The target was a GntR-family transcriptional regulator from Bacillota (Tn916-like, CTn1-Orf5), possibly a single domain of the full protein.

Target sequence: MELYLNDVYPYAQQISNYIEREIFQQKLKTGQKLFSITNLANELNVSKHTIQLAYKILRSKGLIVKKGNEFFVTEDNCCIITKMKEETDLQIFKCLHELAEMGYSKEQVKTLILRKLETLKFPQ

Starting minibinder, 75 residues: RRRRRLRFRSDEELEEYLADLALEMGKNARYYFEKLKFYAKLGPEAFEEAKRIVREEAGEEFLEALLEILEAAAQ

Here is the predicted structure of the unmutated complex.
């Protein structure tokens, strides 16, 4: 696991975001078993409560399911696609509205985004 | 009946409350909460429109729960 936690925002959020993105990228496949709460807490050197909350966040999005005391990536591919679309929409919404609050017009935002895309390097 | 005022002592407590609501009601609470929070900043007309959309898409009970959370988070 290549996750480096920072102290700027909650650890549970950082952990849930990392796992969510691995699900969206299919690095964690549908039906795949996740680390137990205890094992992940030890791996990341955080409390069990932190992992419990991270897994609750993922469950609340329908991205993982609890079967007994074990956790698995959902087998519902439609749910994964829907949650990815919702997260994408929210990220775009926040970005565009923050820029609008700075005073940029729609045309200025379009130009800024296109210019950034010309130079931004995507991983993969 | 005595009612406890909802309030959050941390971002983690707020996040857990939103996750619990989403699990209870089967709706993406975080998604709608963030949109409501943003439109509230734009002014009363934008906020009323955002509330109408949430009500139409997710129902009155869900909207009422989100508004309670939004009020508590603003304190």
């Amino acid at each position: 696991m290549e996750l480096y936690l920072n102290d700027v925002y909650p650890y549970a959020q950082q952990i849930s975001n990392y796992i969510e993105r691995e699900i969206f990228q299919q690095k964690l496949k549908t039906g795949q078993k996740l680390f137990s709460i205890t094992n992940l807490a030890n791996e990341l050197n955080v409390s069990k409560h932190t992992i419990q909350l991270a897994y609750k966040i993922l469950r609340s999005k329908g991205l993982i399911v609890k079967k007994g005391n074990e956790f698995f990536v959902t087998e519902d591919n439609c749910c994964i696609i829907t949650k990815m679309k919702e997260e994408t929409d929210l990220q775009i919404f926040k970005c565009l509205h923050e820029l609008a609050e700075m005073g940029y017009s729609k045309e200025q935002v379009k130009t800024l985004i296109l210019r950034k895309l010309e130079t931004l390097k995507f991983p993969q | 009946r005595r009612r406890r005022r909802l309030r959050f002592r941390s971002d983690e407590e707020l996040e857990e409350y939103l996750a619990d609501l989403a699990l209870e009601m089967g709706k993406n609470a975080r998604y709608y909460f963030e949109k409501l929070k943003f439109y509230a900043k734009l002014g009363p007309e934008a906020f009323e429109e955002a509330k109408r959309i949430v009500r139409e898409e997710a129902g009155e009970e869900f909207l009422e729960a989100l508004l309670e959370i939004l009020e508590a988070a603003a304190q």

The site was mostly helical. One stretch of the target, from L53 to K61, mixed hydrophobic and basic side chains and faced the binder's first helix. Another, from K83 to E101, set L90 and F93 among charged residues and faced the binder's second helix and the loop before it. All structures and effects on binding were computed predictions, not measurements. Each design was made from the best so far, called the template, and compared with it.

Design 1 made the change F38R in the binder's second helix, where the phenylalanine had rested against the target's F93. It underperformed in silico by a wide margin, and no reliable bound arrangement emerged. Arginine probably suited this spot poorly because it put a charge beside an aromatic ring and near the target's positive K94.

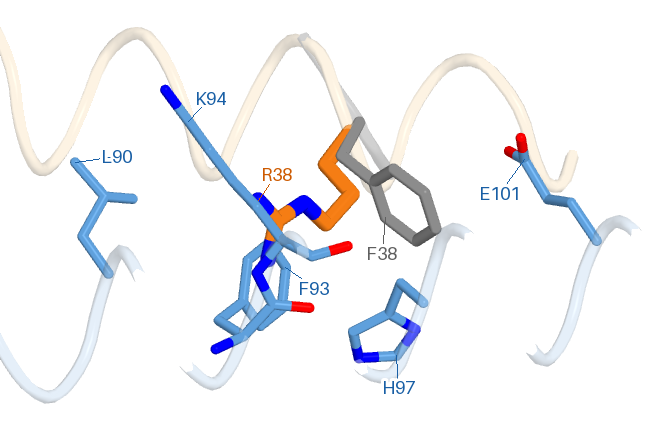
F38R laid onto the template's pose near target L90, F93, K94 and H97, with the old side chain gray, the new one orange and target residues blue. Each close-up shows one of several predicted models, with close polar atoms joined by dashes; only those that persist from model to model count as bonds in the text.

Design 2 combined E16W and E34W, one in each helix. E16 had touched the target's L53 and formed a salt bridge with K56, while E34 had touched L90 and paired with K94. The pair underperformed in silico, leaving the binder's placement uncertain. Lost charge pairing or the bulk of tryptophan could have been responsible, at either position.

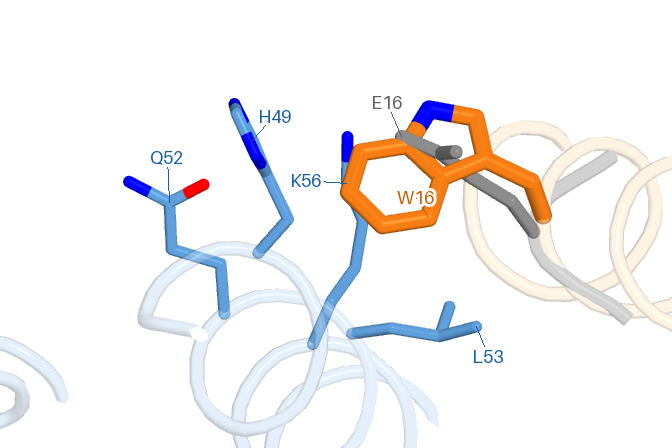
E16W with target H49, Q52, L53 and K56.

Design 3 carried L23A, shortening a first-helix leucine that had lain against the target's R59 and S60. It underperformed the template in silico and gave no dependable pose. Alanine was probably too short to cover the surface that leucine had reached.

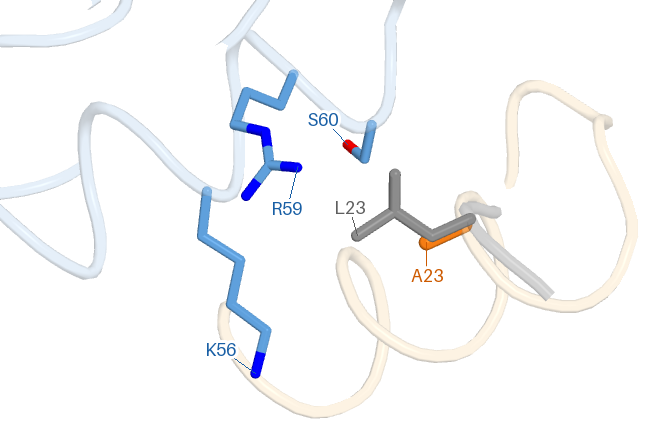
L23A with target K56, R59 and S60.

Design 4 removed a hydroxyl with Y39F, at a second-helix position that had contacted the target's F93. It performed on a par with the template in silico and was not kept. F39 held no consistent contact with the target, while the binder's R30 gained a salt bridge to target E87 but also approached the like-charged K61. The tyrosine's contact appeared to be dispensable.

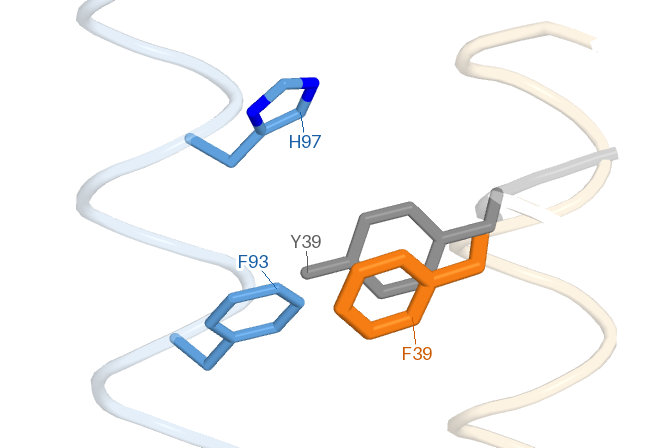
Y39F with target F93 and H97.

Design 5 joined F38L and Y39R, replacing both aromatic residues that had met the target's F93. It outperformed the start in silico and became the template. L38 touched target F93 and K94, R39 lay along F93, and the binder's K41 reached H97. The binder's R30 again sat near E87 and K61, while its Y31 lost packing against D89 and its K35 left F93. Leucine plausibly preserved a hydrophobic contact in a better-fitting shape, but neither change could be credited alone.

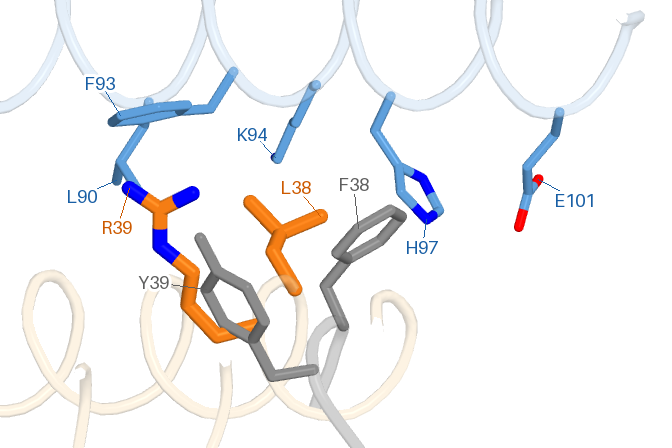
F38L and Y39R with target L90, F93, K94 and H97.

Design 6 reversed a charge with E34K, where the template's glutamate touched the target's L90. In silico it underperformed heavily. Lysine still reached L90, but the binder's L38 lost contact with target K94. Repulsion was a likely cause, since K94 was close enough to have paired with E34 in the starting design.

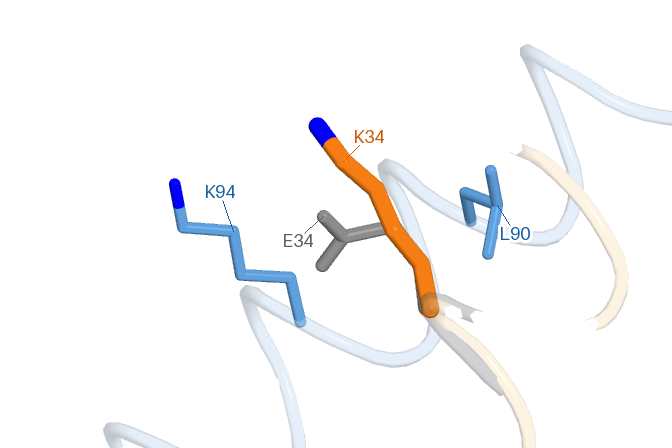
E34K with target L90 and K94.

Design 7 introduced Y31Q early in the second helix. The tyrosine had leaned on the target's E86 and L90 and hydrogen-bonded to D89. This design underperformed in silico by a large margin. Glutamine touched E86 and bonded to its backbone but reached neither L90 nor D89, and the binder's K41 lost target H97. The new bond apparently could not replace a broad ring with a hydroxyl at its tip.

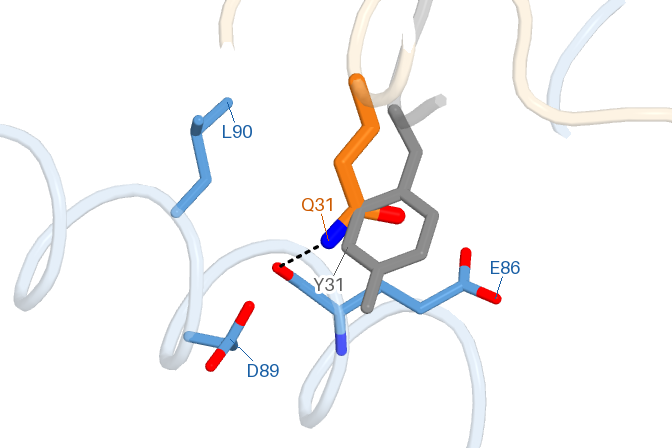
Y31Q with target E86, D89 and L90.

Design 8 made the change N28S in the loop between the helices, where asparagine had touched the target's K83 and hydrogen-bonded to E86. It outperformed the template in silico and replaced it. Serine kept the bond to E86, and the binder's Y31 regained its packing against target D89. A smaller side chain offering the same bond may have let this region settle more snugly.

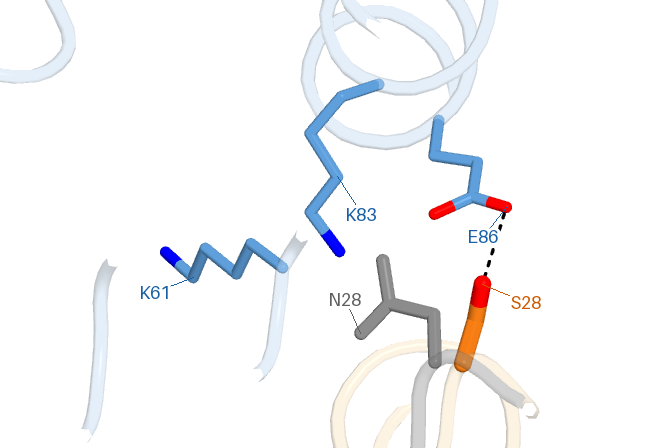
N28S with target K61, K83 and E86.

Design 9 paired E15Q with L23T in the first helix. E15 had contacted the target's I57, and L23 had covered R59 and S60. The combination underperformed in silico. Q15 only grazed target Q13, and T23 only brushed S60. New contacts from binder D11 to Q13, A19 to I57 and K35 to L90 evidently did not compensate. The short threonine echoed the alanine result, although E15Q may have contributed.

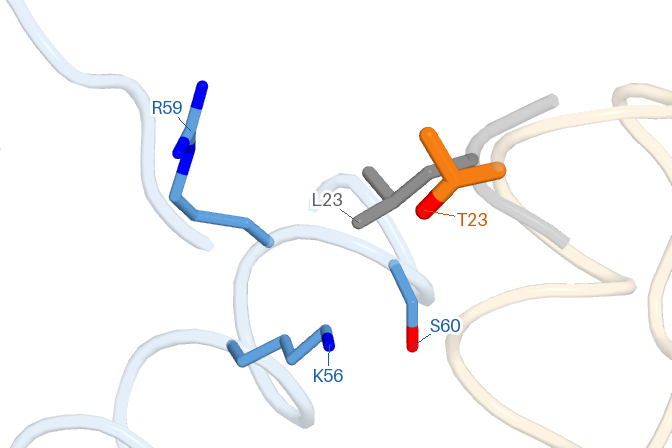
L23T with target K56, R59 and S60.

Design 10 tried L23E alone, putting an acid in place of the leucine beside the target's R59 and S60. It strongly underperformed in silico. Glutamate did form a salt bridge with R59, but the leucine's packing was gone and the binder's A19 lost target K56. An exposed charge pair was probably worth less here than nonpolar coverage.

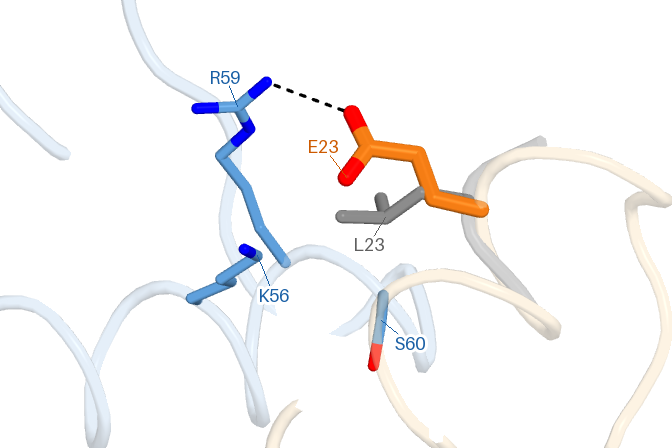
L23E with target K56, R59 and S60.

Design 11 combined A19P and L38K. In the first helix A19 had touched the target's K56, and in the second L38 had met F93 and K94. The design underperformed severely in silico, with no trustworthy bound pose. Proline tends to disrupt a helix, and lysine brought a positive charge to position 38 as arginine had. Either could have been enough.

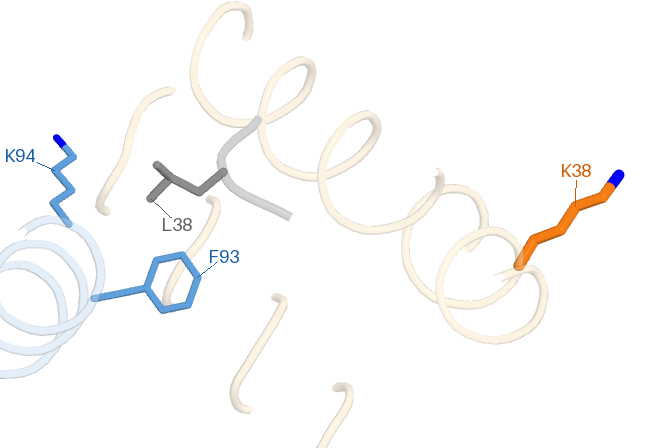
L38K laid onto the template's pose beside target F93 and K94.

Design 12 coupled the reversal S28N with L42F in the second helix. S28 had hydrogen-bonded to the target's E86, and L42 had touched H97. It roughly matched the template in silico, and neither change was retained. N28 kept the E86 bond, and F42 spread across target H97, A100 and E101. The binder's K35 regained F93, and its R39 touched and bonded to H97. These gains may have offset the loss of serine, but phenylalanine was never tested alone.

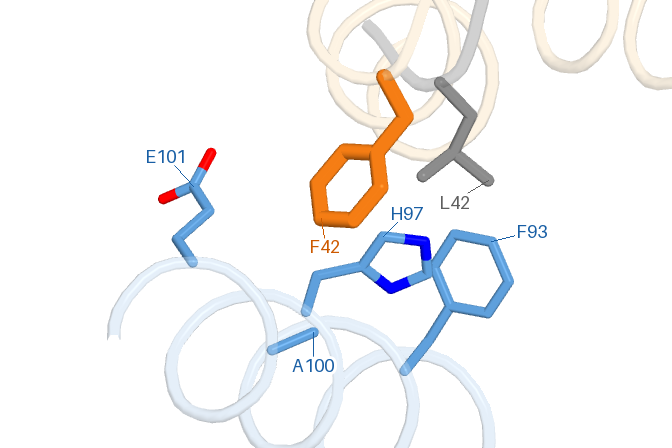
L42F with target F93, H97, A100 and E101.

Design 13 carried K27S, at a loop position where lysine had made no lasting contact with the target. It outperformed the template in silico and was carried forward. S27 nestled against target K61 and hydrogen-bonded to K83, with the backbone also taking part. The binder's L23 picked up K56 as A19 released it, and its R30 no longer sat near the like-charged K94. A small, neutral, polar residue probably fitted beside two target lysines better than another lysine could.

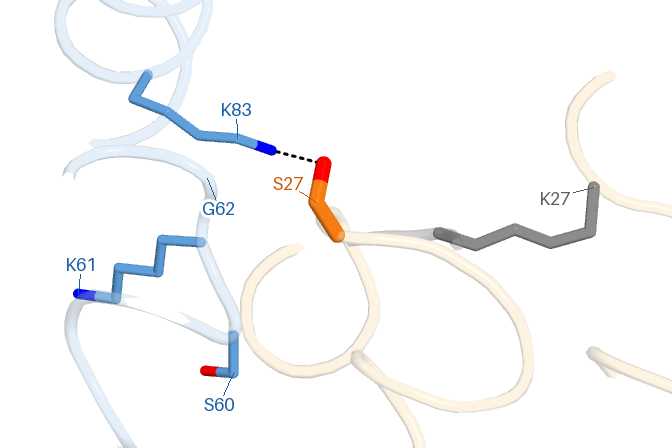
K27S with target S60, K61, G62 and K83.

Design 14 made the change L42I, where the leucine now touched the target's F93. In silico it was about level with the template, which stayed in place. Isoleucine reached both F93 and H97, but the binder's K41 lost H97 and its E15 lost I57. The position seemed tolerant of either hydrophobic shape.

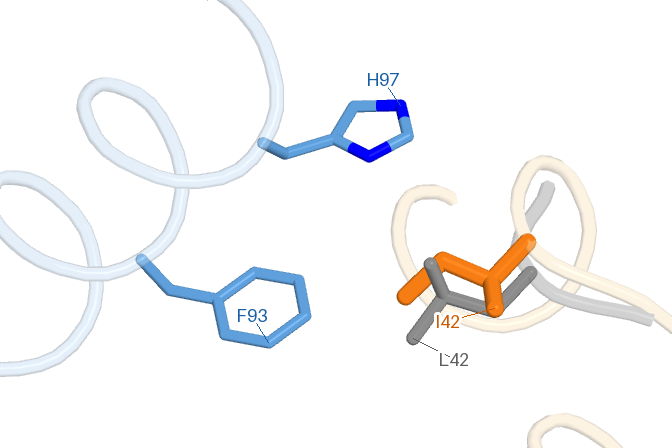
L42I with target F93 and H97.

Design 15 brought together S27W and R30D. S27 had touched the target's K61 and bonded to K83, while R30, at the start of the second helix, had only skimmed K61. It underperformed in silico by a wide margin. The binder shifted, and W27 found no stable contact. D30 formed salt bridges with target K61 and K83 but lay near the acidic E87. Binder L23 also lost K56, and K41 lost H97. Losing the serine's bonds was a plausible cause, though the two changes were not separated.

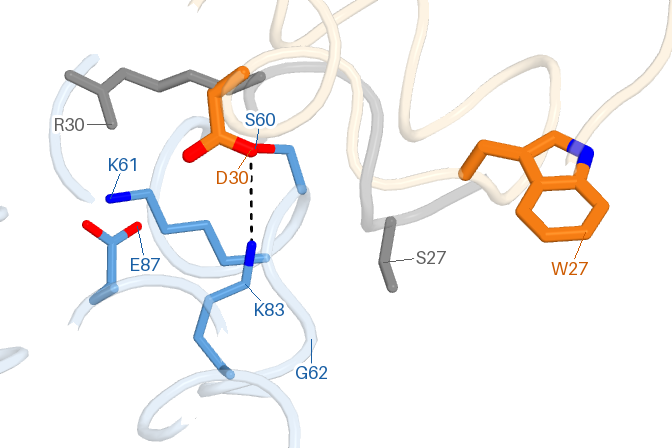
S27W and R30D with target K61, G62, K83 and E87.

Design 16 applied L23E to the current template, whose leucine spanned the target's K56, R59 and S60. It underperformed in silico. This time glutamate touched only S60 and formed no salt bridge. The binder's A19 returned to K56, while its K41 lost H97. Leucine again appeared to suit this patch better than an acid did, despite the positive charges nearby.

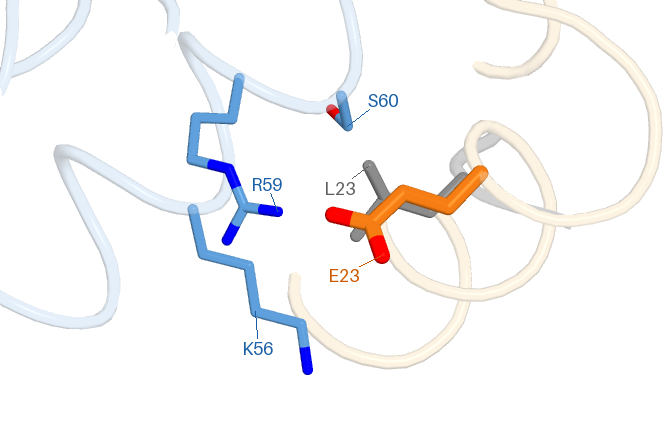
L23E with target K56, R59 and S60.

The best design overall was design 13, which carried K27S, N28S, F38L and Y39R. It far outperformed the starting design in silico, and its interface was predicted with confidence.

Final sequence: RRRRRLRFRSDEELEEYLADLALEMGSSARYYFEKLKLRAKLGPEAFEEAKRIVREEAGEEFLEALLEILEAAAQ

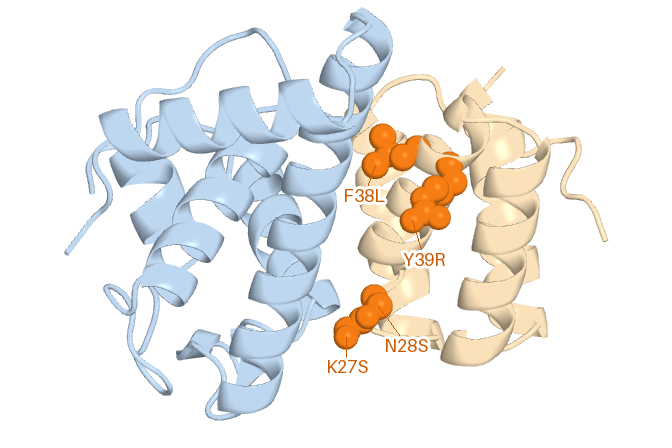
The final complex, with the target pale blue, the binder pale orange and side chains that differ from the start as orange spheres.

For this target, the predictions favored a first helix with leucine at position 23, covering target K56, R59 and S60, over shorter or acidic replacements. Binder E16 and D20 paired with K56, while E12 and E15 touched L53 and I57, though none of these was tested alone. In the loop, the predictions favored small polar residues, with serines at 27 and 28 hydrogen-bonding to target K83 and E86.

On the second helix, they favored tyrosine at 31 to span target E86, D89 and L90, glutamate over lysine at 34, and a hydrophobic residue at 38 against F93. Leucine served there in the best design, alongside arginine at 39. Positions 39 and 42 appeared more permissive.

The predictions argued against positive charge at 34 or 38, near target K94, and against giving up the packing at 23 or 31 for a new salt bridge or hydrogen bond. Tryptophan at 16, 27 or 34 and proline at 19 also looked best avoided, although each appeared only alongside another change.